# Changing a minibinder against a lipoprotein carrier protein

The target was the outer-membrane lipoprotein carrier protein from Idiomarinaceae: MYKAVSTWMLAAGLLVALPVSAAADNAKQELQQKLEQMNSLTAKFEQQVTADNGELLQQLSGELAIQRPNKMRWQTNPPDDTLMVASGDTVWYYNPFVEQVSLYQQQDAAANSPMLLLLTGSDEQWQGYSVQEPEPNQYLVTADAGGSELRLSFNDETLSRIGLQQPGGDVIELQLSEVVVNPALEQSLFTFDVPAGVDVDDQR

The starting design was an 81-residue minibinder: GLFGYMYLFFNPDEPRKHLERLTKYLLRKFRKSKNPNKEEIIKVLERMLKKVKSEDNVVKATFEDFKELYDLMKIKKEEKQ

The site consisted largely of strands. The binder's N-terminal loop lay among hydrophobic target residues, including Trp74, Met84 and Ile172. Its first helix ran past the target's Val98, Glu99 and Asp201, and its third helix met the target's Leu57 and Phe97. All structures and binding outcomes here were computed, not measured in the lab.

## L22Q

With L22Q, predicted binding deteriorated relative to the starting design. Leu22, in the binder's first helix, had packed against the target's Val98, whereas glutamine only grazed the target's Gln100, Ser102 and Asp201. A polar amide was probably a poor partner for valine.

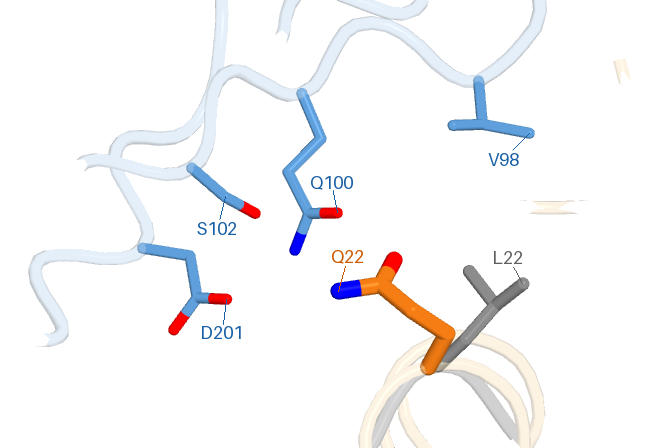
L22Q near the target's Val98, Gln100, Ser102 and Asp201, with the old side chain gray, the new one orange and target residues blue. In every panel, a dashed line is a polar contact in that particular model; the discussion ignores those that don't recur across predictions.

## K29D

K29D produced far weaker predicted binding. Further along that helix, Lys29 had formed a salt bridge with the target's Glu99 and a hydrogen bond to its Val98 backbone. The variant could not be placed reliably, but aspartate presumably lost both links and put like charges together.

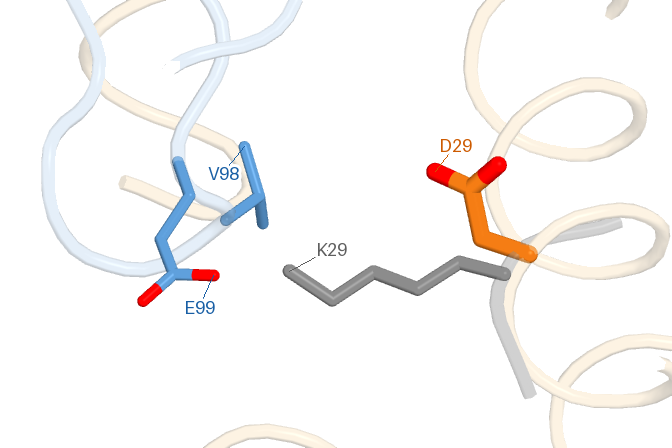
K29D laid onto the earlier design's pose, beside the target's Val98 and Glu99.

## Y25L

The Y25L design was predicted to bind much more loosely. The binder's Tyr25 had hydrogen-bonded to the target backbone at Val98 and Glu99 while resting against Val98, Gln100 and Asp199. No dependable pose emerged with leucine, plausibly because it is shorter and its side chain cannot donate hydrogen bonds.

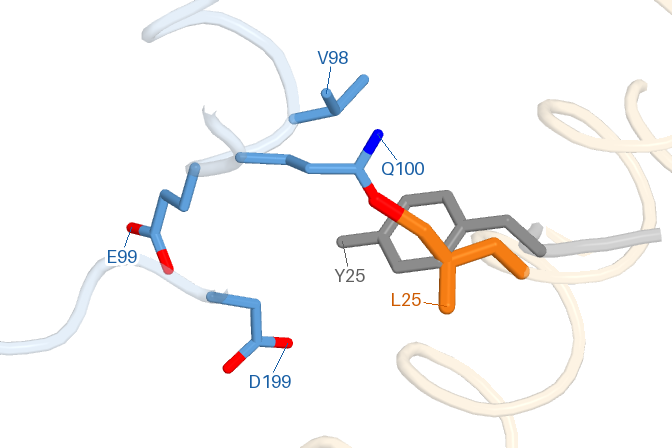
Y25L with the target's Val98, Glu99, Gln100 and Asp199.

## Y5H and N11D

I'd call Y5H with N11D a loser for predicted binding. In the binder's loop, Tyr5 had touched the target's Val49 and Gln58, while histidine lay against its Trp74 and Thr76. Asn11 had packed on the target's Tyr104, but aspartate merely brushed its Asn112. Either change could have caused the decline.

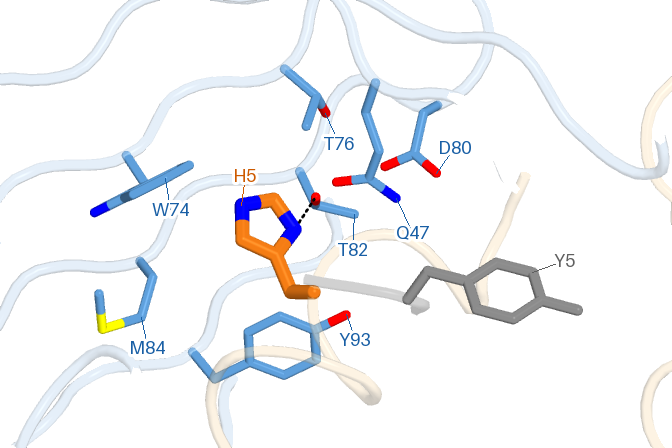
Y5H near the target's Trp74, Thr76 and Tyr93.

## P12A and F63I

The design carrying P12A and F63I was a weaker binder in the predictions. Pro12, in the first helix, had packed against the target's Ala109 and Asn112; alanine instead made a backbone hydrogen bond to its Gln166. In the third helix, Ile63 kept phenylalanine's contact with the target's Leu57 and added Gln58. The binder's Phe9, Phe10 and Leu22 each lost some packing, which may have outweighed the gains.

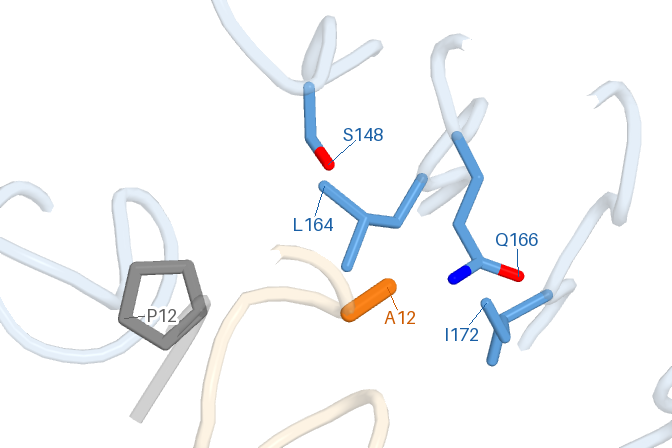
P12A near the target's Leu164, Gln166 and Ile172, with the old binder laid onto the new pose.

## R21T

With R21T, predicted binding fell sharply. Arg21, in the first helix, had formed a salt bridge with the target's Asp201 and a hydrogen bond with its Gln203. Short, uncharged threonine held no lasting contact. The binder shifted and its Tyr25 lost its bonds to the target backbone, suggesting that arginine had helped position the helix.

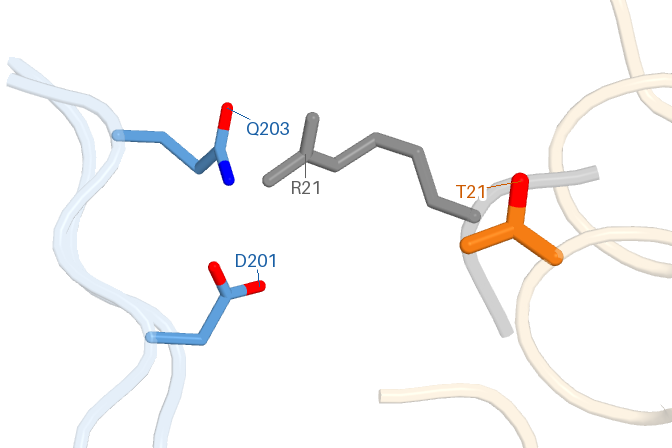
R21T with the target's Asp201 and Gln203.

## F10Y and L26I

F10Y and L26I together produced much weaker computed binding. The loop's Phe10 had nestled among the target's Met72, Trp74 and Met84, and the first helix's Leu26 against its Val98. The variant had no trustworthy pose. A hydroxyl in oily surroundings or a beta-branched side chain in the helix could each have been responsible.

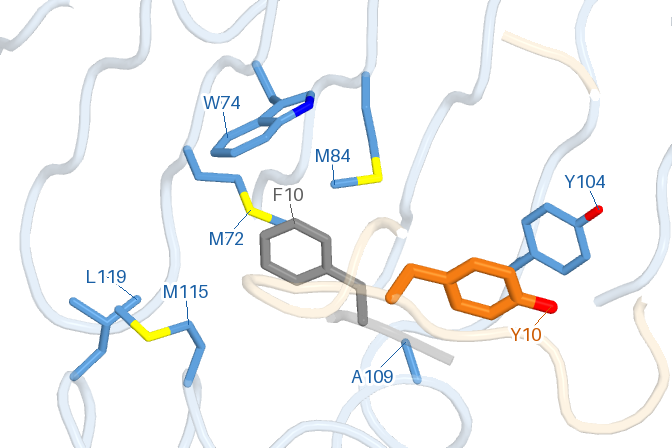
F10Y among the target's Met72, Trp74 and Met84.

## M73K

The M73K design was predicted to bind much like the starting design, still the best so far. In the third helix, lysine kept methionine's packing against the target's Phe97, probably through its long carbon chain. It also hydrogen-bonded to that residue's backbone, without evident benefit, and was not kept.

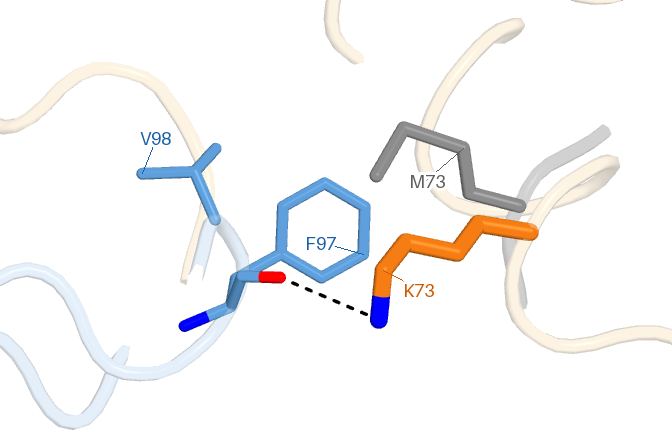
M73K beside the target's Phe97 and Val98.

## M6A

I'd call M6A neutral for predicted binding, and it was not retained. The loop's Met6 had rested on the target's Tyr93, while alanine touched its Trp74. A long side chain seemed unnecessary here.

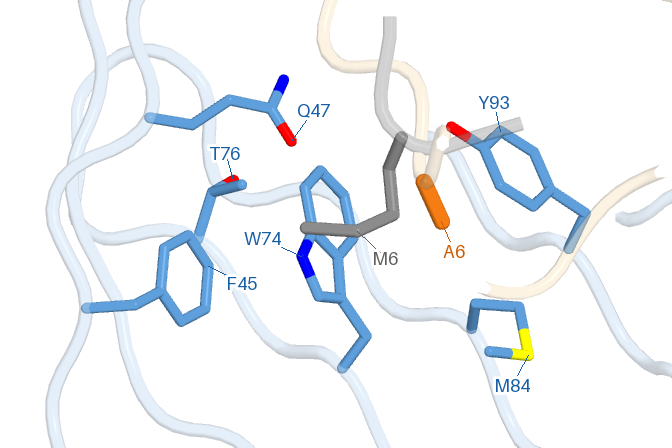
M6A near the target's Trp74 and Tyr93.

## F9I

As a variant of the starting design, F9I was a comparable binder in the predictions. The loop's Phe9 had packed against the target's Trp74, Met115, Leu164, Ile172 and Leu174. Isoleucine preserved only the backbone hydrogen bond to the target's Ser113. The contacts did not explain why this cost so little, and phenylalanine stayed.

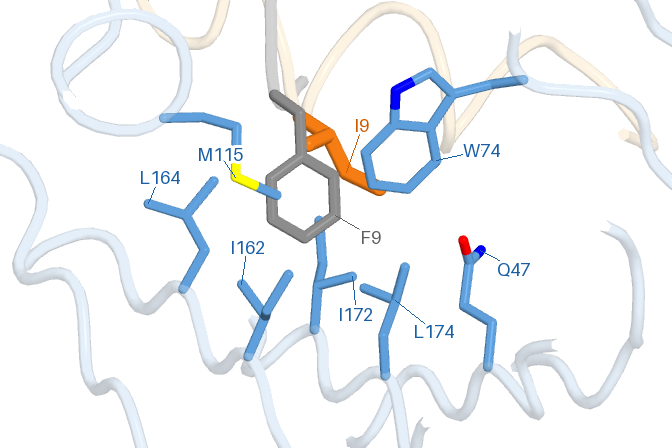
F9I among the target's Trp74, Met115, Leu164, Ile172 and Leu174.

## F10W and L22A

With F10W and L22A, predicted binding deteriorated greatly. Like phenylalanine, the binder's Trp10 touched the target's Met72 and Met84, but it exchanged Trp74 for Leu116. Ala22 lost leucine's hold on the target's Val98. The binder moved, and its Tyr25 lost its bonds to the target backbone. Extra bulk in the loop, lost bulk in the helix, or both may have unseated it.

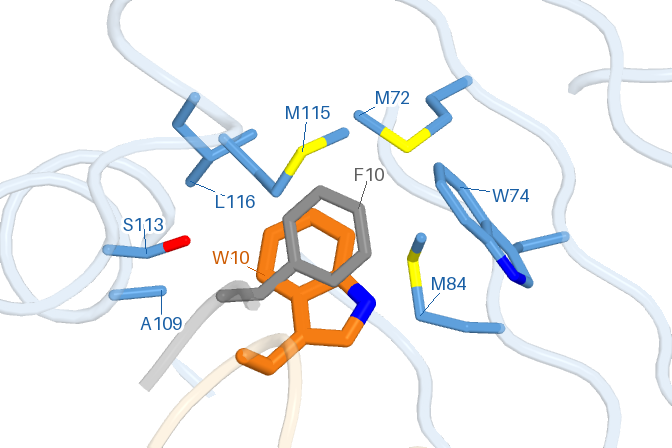
F10W with the target's Met72, Trp74, Met84 and Leu116.

## K29L and K74E

K29L and K74E produced far weaker modelled binding, with no reliable pose. Leucine could not reproduce the bonds from the binder's Lys29 to the target's Glu99 and Val98. Lys74, in the third helix, had only skimmed the target's Phe97. Together with K29D, this pointed toward position 29, although K74E was never tested alone.

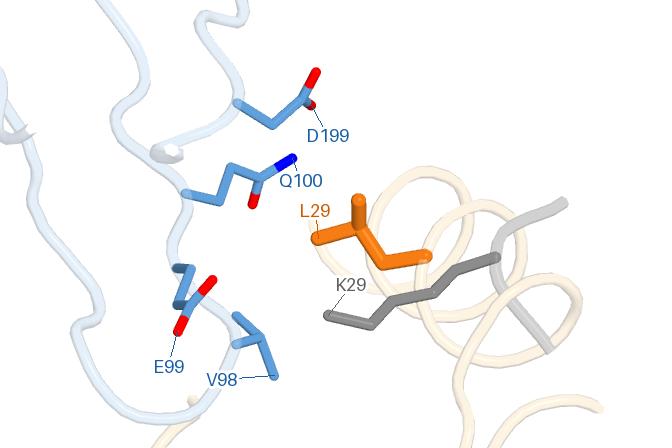
K29L near the target's Val98 and Glu99.

## H18Y

The H18Y design was predicted to bind more tightly and became the best design so far. His18, in the first helix, had scarcely reached the target's Tyr104, whereas tyrosine packed against its Tyr93. The pose shifted, bringing the binder's Leu2 and Tyr5 to that same target residue. The longer aromatic side chain may have favored this arrangement, despite some lost loop contacts.

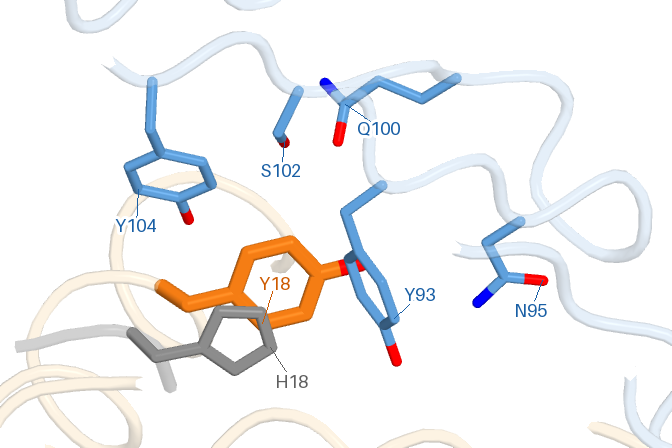
H18Y near the target's Tyr93 and Tyr104.

## M6L

I'd call M6L, added to the H18Y design, neutral for predicted binding. Leucine gave up methionine's packing on the target's Tyr93 and found no steady replacement. As with alanine, that contact appeared dispensable, and the change was dropped.

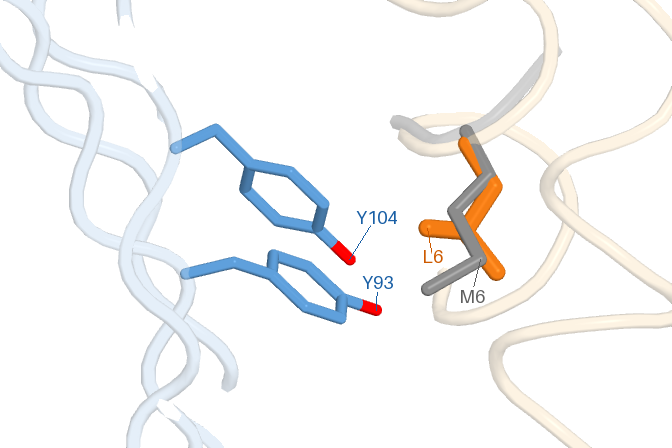
M6L with the target's Tyr93 and Tyr104.

## Y18W

As a variant of the best design so far, Y18W was a weaker predicted binder. Tryptophan still packed on the target's Tyr93, but the binder's Glu14 lost a hydrogen bond to the target's Tyr104, and its Phe9 and Phe10 lost some packing. The bulkier ring probably disturbed the surrounding fit.

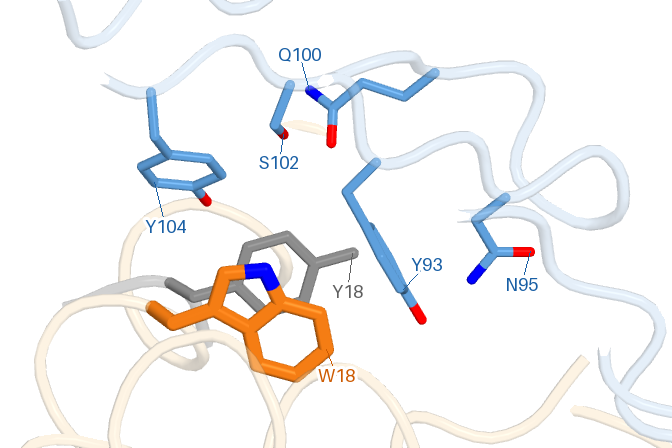
Y18W near the target's Tyr93, Ser102 and Tyr104.

## Y5N and F63V

With Y5N and F63V, predicted binding persisted about unchanged from the H18Y design, so neither was kept. The binder's Tyr5 had packed against the target's Trp74, Thr76, Thr82 and Tyr93 and bonded to both threonine backbones. Asparagine made just a backbone hydrogen bond to Tyr93. The binder's Val63 preserved phenylalanine's contact with the target's Leu57. The contacts left this tolerance unexplained.

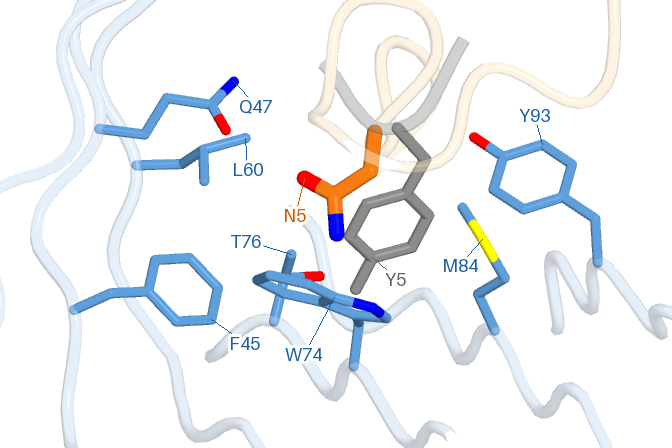
Y5N near the target's Trp74, Thr76 and Tyr93.

## P15R and Y25R

P15R and Y25R produced tighter predicted binding than the H18Y design, and both were carried forward. In the first helix, Pro15 had made no steady contact, but arginine formed a salt bridge with the target's Asp170. Arg25 lost tyrosine's bond to the target's Glu99 backbone, kept the one to Val98, and added a hydrogen bond to Gln100 and a salt bridge with Asp199. The pose shifted again. Matching these acidic residues probably helped, though neither change could be credited alone.

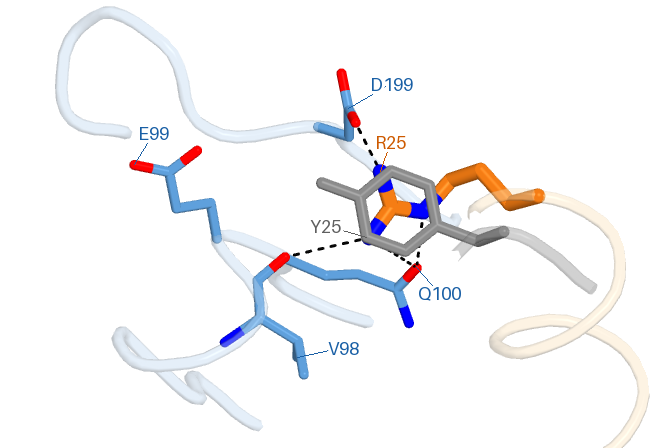
Y25R with the target's Val98, Glu99, Gln100 and Asp199.

## The final design

The best design overall combined H18Y, P15R and Y25R, and was predicted to bind far better than the start: GLFGYMYLFFNPDERRKYLERLTKRLLRKFRKSKNPNKEEIIKVLERMLKKVKSEDNVVKATFEDFKELYDLMKIKKEEKQ

Its interface was modelled with confidence. The loop had resettled, with the binder's Leu8 taking over much of Phe9's original site and Phe9 occupying Phe10's.

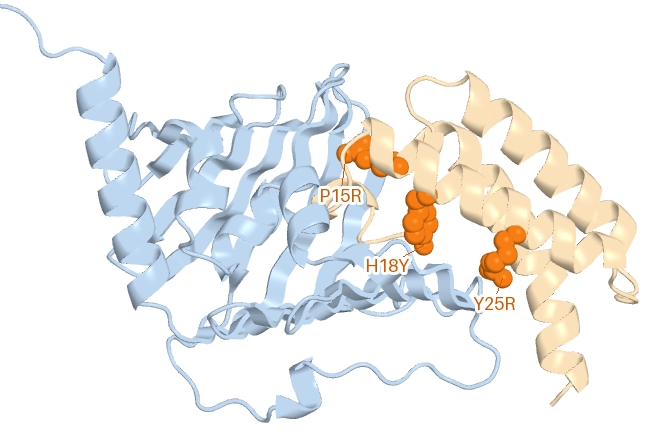
The final complex, with the target pale blue, the binder pale orange and side chains that differ from the start as orange spheres.

## What this target wants from a binder

The predictions favored long, positively charged side chains along the first helix. The binder's Arg15, Arg21, Arg25 and Lys29 paired with the target's Asp170, Asp201, Asp199 and Glu99, respectively. Position 25 appeared to need reach and a hydrogen-bond donor for the target's Val98 backbone, which both tyrosine and arginine supplied.

They also favored leucine at binder position 22 against the target's Val98, and tyrosine over histidine or tryptophan at 18. Hydrophobic loop residues at 8 to 10 covered the target's patch around Trp74, Met84 and Tyr93, although position 9 accepted isoleucine in the starting design. Positions 6 and 73 tolerated the changes tried.

The predictions argued against threonine at binder position 21, glutamine at 22, leucine at 25 and removing the positive charge at 29. Enlarging Phe10 or replacing Leu26 also looked risky, though those changes were tested only in pairs.